Side-chain substitutions in a nanobody against a flavobacterial methylase

The target was a methylase involved in ubiquinone/menaquinone biosynthesis, from Flavobacteriia.

Target sequence: MNHSETFDLLGNVDIYVIDQILKGRYEHGQSILDAGCGTGRNLKWFYQNDFNIYGIDVDAQRIAVAKEIYPKASENFIVGELDNLPYEDHSFDHLLCCAVLHFAQSETHFNKMIAELFRVLKPSGTLLIRVASDIGLNDKKPFVQDGSSKEIAGFYITRSIISKISEEYPLALIEPVKTTNVQDIRVMTTLVFQKTL

Starting nanobody, numbered sequentially along the chain: QVQLQESGGGLVQPGGSLRLSCAASGFRFSLHEMSWVRQAPGEGREWVSSILNDGKRAFYAKSVKGRFTIARDNVKNTLYLLMDSLKSDDTAVYYCAKGDSYDLPYYDSWGQGTQVTVSS

Here is the predicted structure of the unmutated complex.
């Protein structure tokens, strides 16, 4: 299998989504929401493997592309915000929220988005988060590049914020907190939660 | 070593046109979404436009939609921004940016930028 054939199978997927797939987190026939899905880059394998896929993003142009890429699930892609998800409680077996939460306007906005992710997740369901953080930077502030500012422009999580999530919600970390550090300039932190109630 | 070099900026009157180019090397250009980002004096960087690796699906900020066109040549490893109907608000340094969706959330590489000045 050459590089092009491998890309046709996986697409432009986040490597930590592949990690969760290989760990057997996801069973065929389950429902999965990609919260902040963009064009749905993380959903290709799920679409090809009998999952009920859903996507939500604020960007209508990217949602239109996602509908084109995933025509059998096109009605499941909608334009919306993560702090007010248009789904009932306990709607999804699994959630992905990759490279999205550092666009929070404040800790209050972040907390609203977490509350909605928790609400729509089924008991025993898993939530994969990848988000900018300060973890491992030894009191340095991370540089979060979002295309709208050259400074520390976006939100980032801290160990304190992670602790608050576990205190406020029946969400347990089922893997150690993992961090990709880029030259001590910025950090992406990976969190795998399971809803216990 | 990823290298991105922008060119084609300059001074132009309102209503004018410019074509920006970005020569890319050091990575497999045809596998990556590419973007133009701009920074006006004293402001943060603003996303302008993105184009998927296939060169067919493009996205635009509301402020430039209908006036700007993003394009790419995957044989020449070159990204383009065709800017028409330029306004004074388009005055900025324009950057070519590469995002790596495998591990990083945003752009992992930037060019040095090219200045576009729209005199009013």
């Amino acid at each position: 299998m050459n590089h092009s054939e491998t890309f046709d199978l996986l697409g432009n997927v986040d490597i930590y989504v592949i990690d969760q797939i290989l760990k057997g987190r996801y069973e065929h026939g389950q429902s999965i929401l990609d919260a902040g899905c963009g064009t749905g880059r993380n959903l290709k394998w799920f679409y090809q493997n009998d999952f009920n896929i859903y996507g939500i993003d604020v960007d209508a142009q990217r949602i239109a592309v996602a509908k084109e890429i995933y025509p059998k699930a096109s009605e499941n892609f909608i334009v919306g915000e993560l702090d007010n998800l248009p789904y009932e409680d306990h709607s999804f077996d699994h959630l992905l929220c990759c490279a999205v939460l550092h666009f929070a306007q404040s800790e209050t906005h972040f907390n609203k988005m977490i509350a909605e992710l928790f609400r729509v997740l089924k008991p025993s369901g898993t939530l994969l988060i990848r988000v900018a953080s300060d973890i491992g930077l030894n009191d340095k502030k991370p540089f979060v590049q979002d295309g709208s500012s050259k400074e520390i422009a976006g939100f980032y999580i801290t160990r304190s914020i992670i602790s608050k999530i576990s205190e406020e919600y029946p969400l347990a970390l089922i893997e150690p907190v993992k961090t990709t550090n880029v030259q001590d300039i910025r950090v992406m932190t990976t969190l795998v939660f399971q809803k216990t109630l | 070593q990823v290298q991105l070099q922008e060119s084609g900026g300059g001074l132009v009157q309102p209503g004018g046109s410019l074509r920006l180019s970005c020569a890319a090397s050091g990575f497999r250009f045809s596998l990556h979404e590419m973007s133009w980002v701009r920074q006006a004096p004293g402001e943060g960087r603003e996303w302008v436009s993105s184009i998927l690796n296939d060169g067919k699906r493009a996205f635009y900020a509301k402020s430039v939609k209908g006036r700007f066109t993003i394009a790419r040549d995957n044989v020449k490893n070159t990204l383009y921004l065709l800017m028409d109907s330029l306004k004074s608000d388009d005055t900025a340094v324009y950057y070519c940016a590469k995002g790596d969706s495998y591990d990083l959330p945003y752009y992992d590489s930037w060019g040095q930028g090219t200045q576009v000045t729209v005199s009013s």

All structures and binding outcomes described here were computed rather than measured.

The first round tried S101E in the nanobody's CDR3, where Ser101 made a backbone hydrogen bond with the target's Arg41. Given this substitution, the model expected diminished binding. The variant could not be placed reliably on the target, so its contacts were unknown. Glutamate near an arginine looks attractive, but the longer side chain may have disturbed the loop geometry behind the hydrogen bond.

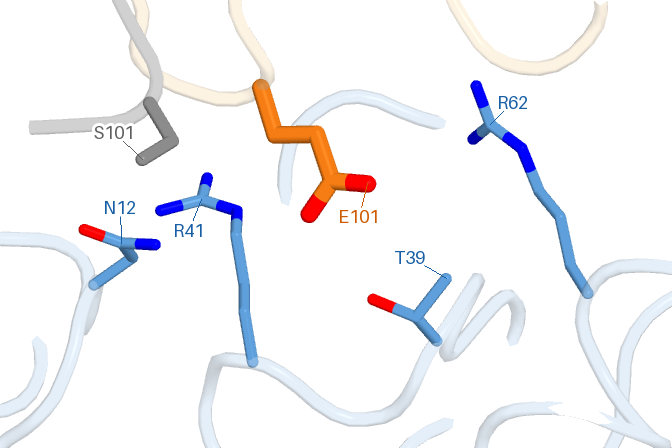
S101E is shown with target residues Asn12, Thr39, Arg41 and Arg62, with the old side chain in gray, the new one in orange and the target's residues in blue. Only one of the repeated predictions is pictured each time, with dashes for its possible hydrogen bonds; the discussion ignores those that don't recur across predictions.

The second round tried F59E in CDR2. The nanobody's Phe59 lay against the target's Thr39, Gln61, Arg62 and Val65. The variant was predicted to show weaker binding than the starting design, and no dependable pose emerged. Glutamate probably could not replace the broad, nonpolar face that the ring presented to this largely helical patch.

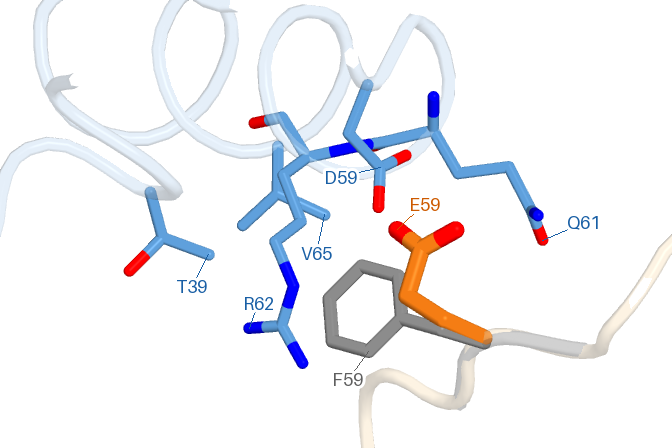
F59E is overlaid on the earlier pose, beside target residues Thr39, Gln61, Arg62 and Val65.

Next came E33Q in CDR1, where Glu33 formed a salt bridge with the target's Arg62. With glutamine introduced, the predicted affinity fell, and the binding geometry became uncertain. Glutamine keeps nearly the shape of glutamate while dropping its charge, so the charge was probably what mattered.

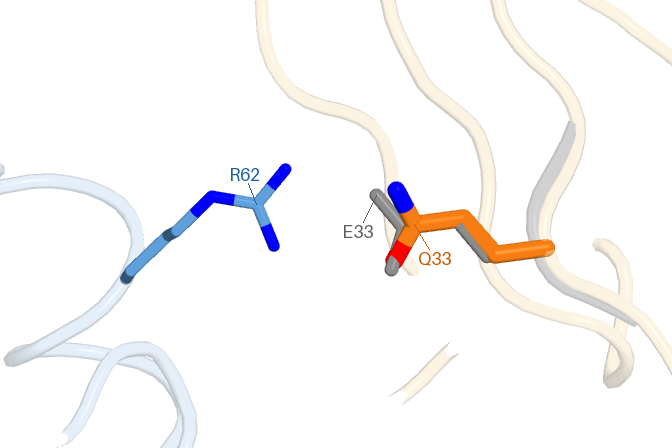
E33Q is overlaid on the earlier pose, beside the target's Arg62.

Round four combined S101D, D103E and Y107F in CDR3. Ser101 had its backbone hydrogen bond with the target's Arg41, while Asp103 only grazed the target's Met188, and Tyr107 its Gln145 and Arg186. In the model, this variant seemed to bind less strongly than the starting design. It had no trustworthy pose, and the loss could not be assigned to any one substitution.

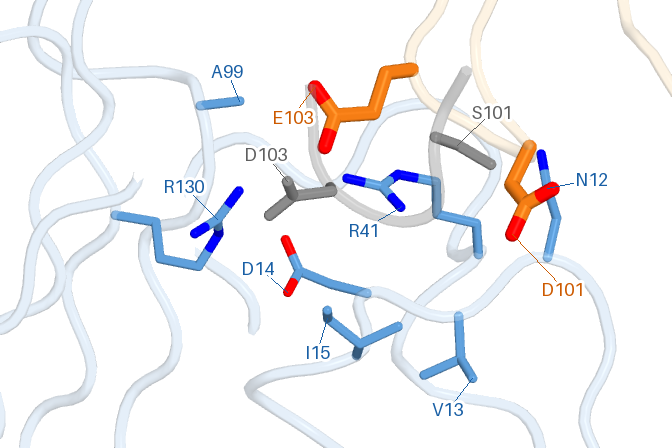
D103E and S101D are overlaid on the earlier pose, among target residues including Asn12, Asp14, Arg41 and Arg130.

Round five tried R28T in CDR1. The nanobody's Arg28 rested against the target's His3 and hydrogen-bonded to it. Introducing threonine lowered predicted binding and left the new contacts unresolved. Threonine can also form hydrogen bonds, but it may have been too short to reach the histidine.

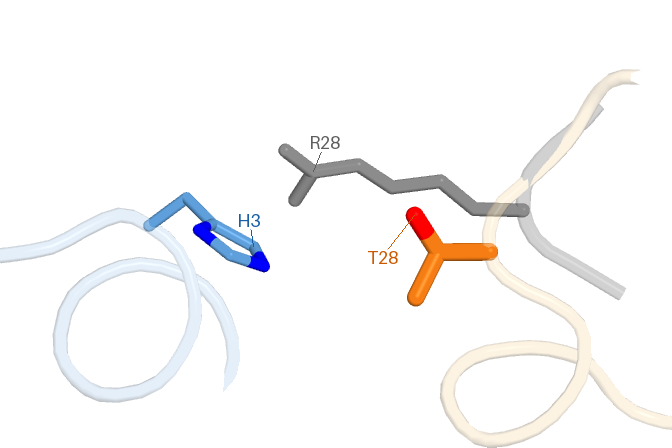
R28T is shown with the target's His3.

Round six tried A58T in CDR2, where Ala58 made only glancing contact with the target's Gln61. Given A58T, the model expected poorer binding and offered no reliable pose. So faint a contact did not explain the loss, although a branched side chain might have unsettled the neighboring nanobody residues Arg57 and Phe59, both of which engaged the target.

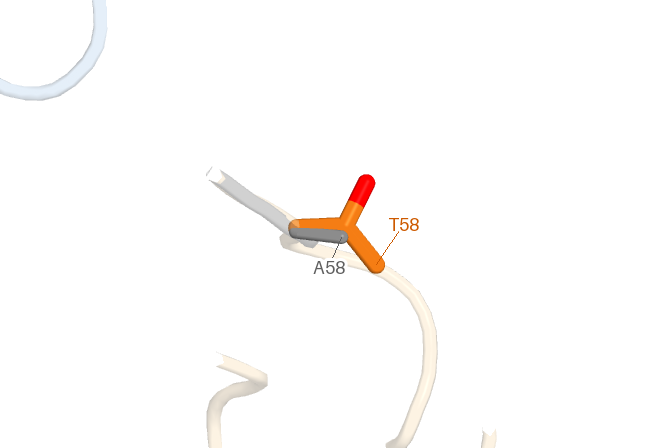
A58T is overlaid on the earlier pose, with no target residue near enough to draw.

Round seven combined R28Y, D103R and P105G. The nanobody's Arg28 engaged the target's His3, Asp103 brushed its Met188, and Pro105 sat against its Ala99 and His102. The variant was expected to show weaker binding than the starting design, and its placement was unclear. Swapping arginine for a ring, reversing a charge and loosening CDR3 with glycine could each have contributed.

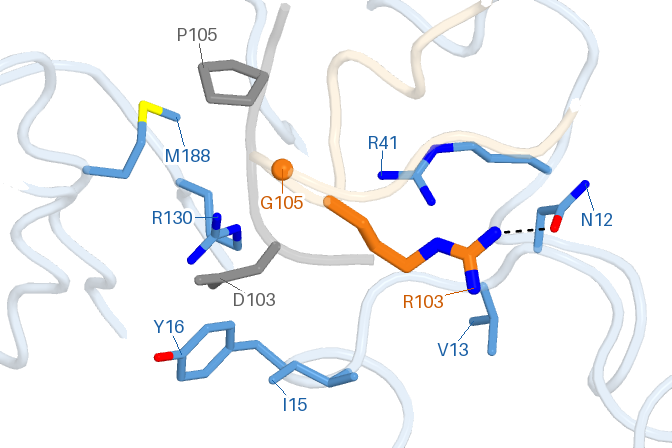
D103R and P105G are shown among target residues including Ile15, Arg41, Arg130 and Met188.

Round eight tried R28N, again replacing the arginine that contacted the target's His3. With asparagine introduced, the computed affinity dropped, and no clear pose was found. As with threonine, a short polar side chain apparently could not supply arginine's reach or packing surface when nothing else changed.

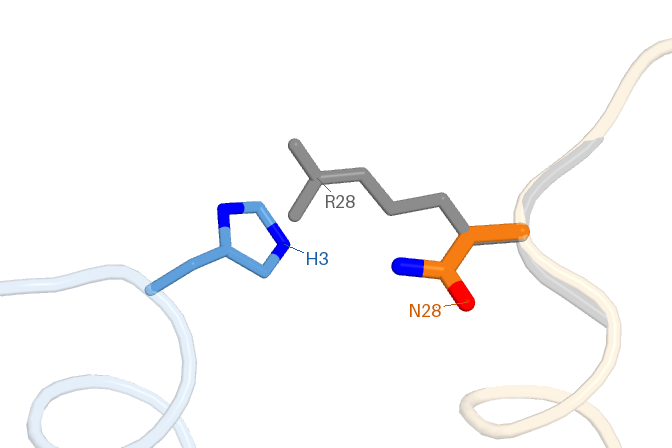
R28N is overlaid on the earlier pose, beside the target's His3.

Round nine tried F59S, removing the ring that covered the target's Thr39, Gln61, Arg62 and Val65. The prediction suggested that this variant bound less strongly than the starting design. Its contacts could not be established. Because neutral serine had lost ground as well as charged glutamate, missing packing was the likeliest common cause.

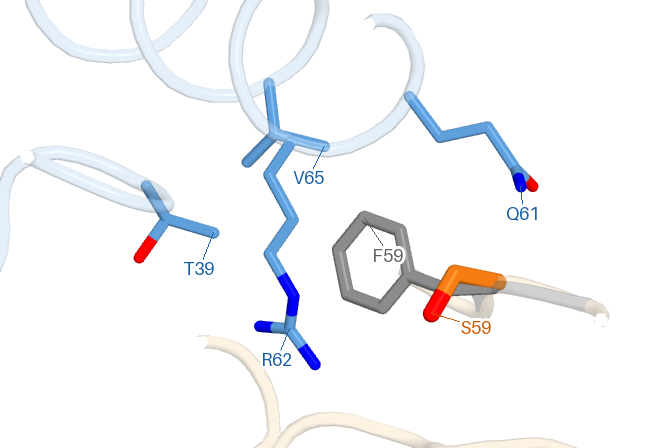
F59S is overlaid on the earlier pose, beside target residues Thr39, Gln61, Arg62 and Val65.

Round ten tried S101Y, at the serine joined to the target's Arg41 by a backbone hydrogen bond. Introducing tyrosine reduced modelled binding, with no convincing pose, and the starting design remained the best design so far. An acid and an aromatic residue had each fared worse here, suggesting that this arrangement of the loop preferred a small side chain.

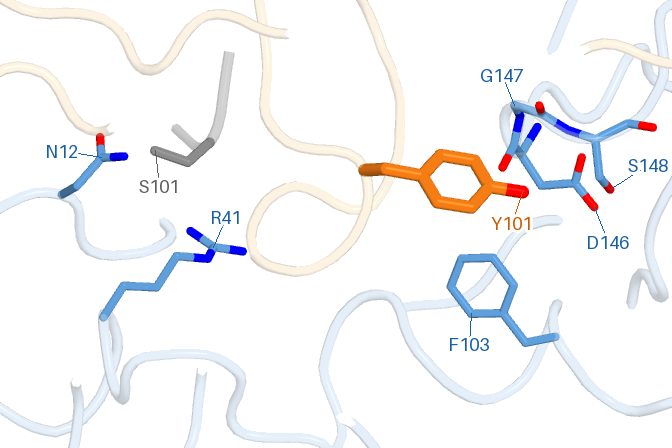
S101Y is shown among target residues including Asn12, Arg41, Phe103 and Asp146.

Round eleven tried L31H in CDR1, where Leu31 only skimmed the target's His3. Given L31H, the model expected greatly improved binding. The new His31 packed against the target's Phe7, one helical turn from His3. A flat imidazole ring can meet a phenyl ring face on or edge on, which probably turned a marginal position into a useful contact. L31H was carried forward in the new best design so far.

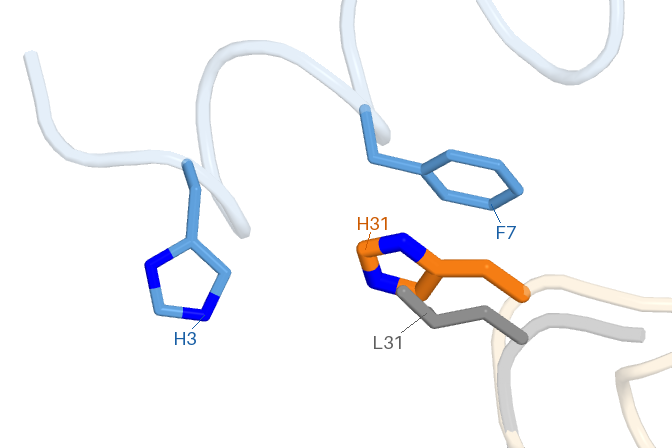
L31H is shown with the target's His3 and Phe7.

Round twelve added E33D, F59R and Y106F to that design. The nanobody's Glu33 paired with the target's Arg62, Phe59 covered the patch around that arginine, and Tyr106 in CDR3 lay against the target's Arg186. The variant was predicted to show far weaker binding than the best design so far, and it could not be positioned with confidence. Aspartate may have been too short for the salt bridge, and the new arginine may have been repelled by the target's Arg62. Neither effect could be separated from the loss of the tyrosine hydroxyl.

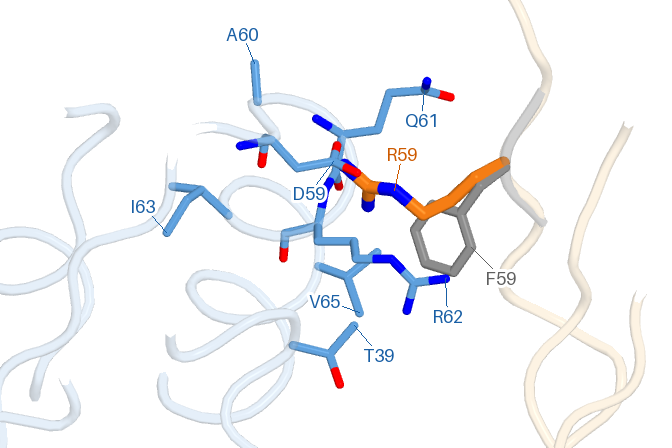
F59R is overlaid on the earlier pose, among target residues including Thr39, Gln61, Arg62 and Val65.

Round thirteen tried Y106R alone, replacing the ring that rested on the target's Arg186. With arginine introduced, the predicted affinity held roughly steady. The nanobody's Arg106 found no lasting partner on the target, which suggested that the tyrosine's packing had contributed little in this design. A visible contact is not always an important one. The substitution was not kept.

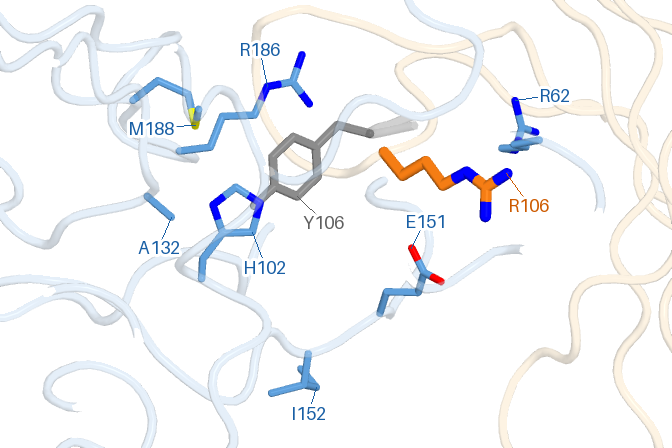
Y106R is shown among target residues including His102, Glu151, Arg186 and Met188.

Round fourteen combined N53D in CDR2 with S101L and Y107G in CDR3. Asn53 lightly touched the target's Phe7, Ser101 made its backbone hydrogen bond with the target's Arg41, and Tyr107 grazed the target's Gln145. In the model, the variant seemed to bind less strongly than the best design so far, and it was set aside.

The nanobody shifted on the target. Asp53 made only faint contact with the target's Phe7 and Asn12, Leu101 with its Arg62 and Phe103, and Gly107 with its Val182. Elsewhere, the nanobody's His31 gained a backbone hydrogen bond with the target's Asn12, Tyr102 settled against the target's Phe103, and Asp103 formed a salt bridge with the target's Arg41. These gains apparently did not repay the cost of the rearrangement, though no single substitution could be blamed.

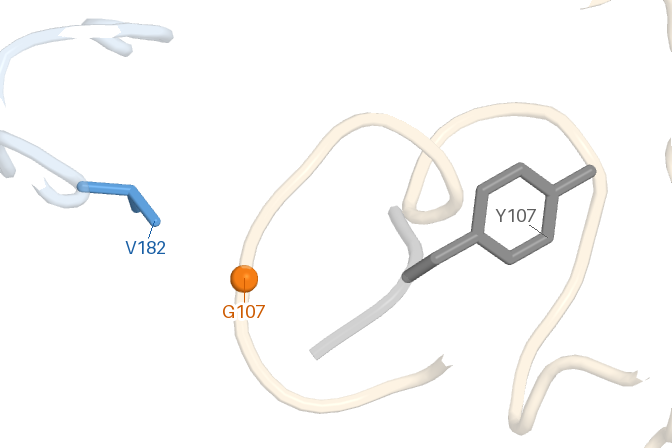
Y107G is shown near the target's Val182, with the old nanobody overlaid on the new pose.

Round fifteen tried R57Y in CDR2. The nanobody's Arg57 leaned on the target's Val65 and formed a salt bridge with its Glu68. Introducing tyrosine raised predicted binding, and R57Y joined L31H in the best design so far. Tyr57 packed against both target residues and hydrogen-bonded to Glu68, while in CDR3 Asp103 gained a salt bridge with the target's Arg130. Surface salt bridges often contribute little because water competes for both charges. The ring probably covered this helix better while its hydroxyl preserved a polar link.

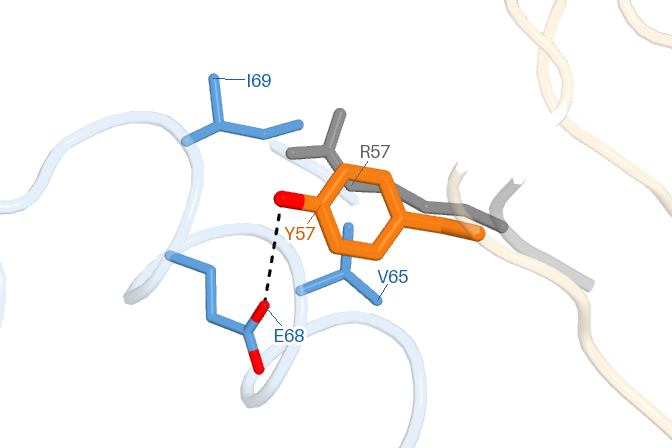
R57Y is shown with the target's Val65, Glu68 and Ile69.

Round sixteen combined R28I in CDR1 with L104E and P105K in CDR3. Arg28 still packed against and hydrogen-bonded to the target's His3. Leu104 lay against the target's Thr180 and Val182, and Pro105 against its Ala99 and Met188. Given these substitutions, the model expected improved binding over the best design so far, and all three were kept.

Ile28 now only brushed the target's His3, Glu104 lightly touched its Gly38 and Arg41, and Lys105 packed against its Phe103. Neighboring CDR3 residues changed partners too. Tyr102 lost its packing against the target's Asn12 and a backbone-to-backbone hydrogen bond with the target's Ile15, but gained a backbone hydrogen bond with the target's Arg130. Asp103 gave up its own backbone bond with that arginine, gaining packing against the target's Ala99 and a salt bridge with its Arg186. Removing proline may have let the loop resettle, with its acids near arginines and lysine's long carbon chain against a ring. That could have offset the weakened contact at position 28, but none of these substitutions was tested alone.

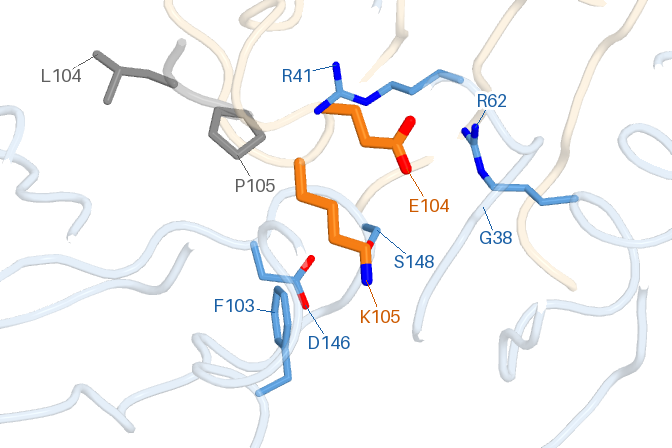
P105K and L104E are shown near target residues including Gly38, Arg41 and Phe103, with the old nanobody overlaid on the new pose.

The best design overall carried R28I, L31H, R57Y, L104E and P105K. It was predicted to bind far better than the starting design, with a confidently modelled interface.

Final nanobody: QVQLQESGGGLVQPGGSLRLSCAASGFIFSHHEMSWVRQAPGEGREWVSSILNDGKYAFYAKSVKGRFTIARDNVKNTLYLLMDSLKSDDTAVYYCAKGDSYDEKYYDSWGQGTQVTVSS

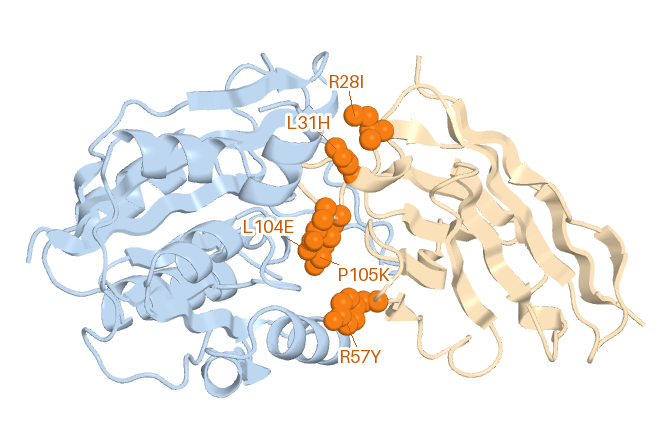
The whole final complex is shown with the target in pale blue, the nanobody in pale orange and the side chains that differ from the start as orange spheres.

Against this target, the predictions favored rings on the helical surfaces: histidine at nanobody position 31 against the target's Phe7, tyrosine at 57 against its Val65 and Glu68, and phenylalanine at 59 across its Thr39, Gln61, Arg62 and Val65. They also favored a negative charge at nanobody position 33, with glutamate facing the target's Arg62.

In CDR3, the favored arrangement placed Tyr102 at the target's Ile15 and Arg130, Asp103 at its Ala99 and Arg186, Lys105 at its Phe103, and Tyr106 and Tyr107 at its Gln145, although position 106 had earlier tolerated arginine. The nanobody's Ile28, Glu104 and Lys105 were supported only as a set. Unchanged nanobody residues completed the interface, with Glu46 and Leu52 resting on the target's Lys150 and Thr39, and Trp47 and Tyr60 making backbone hydrogen bonds with its Gly147 and Gln61.

On the nanobody, the predictions argued against small or charged residues at 59, neutralizing Glu33, enlarging Ser101, placing threonine at 58, and trading Arg28 for a short polar residue on its own.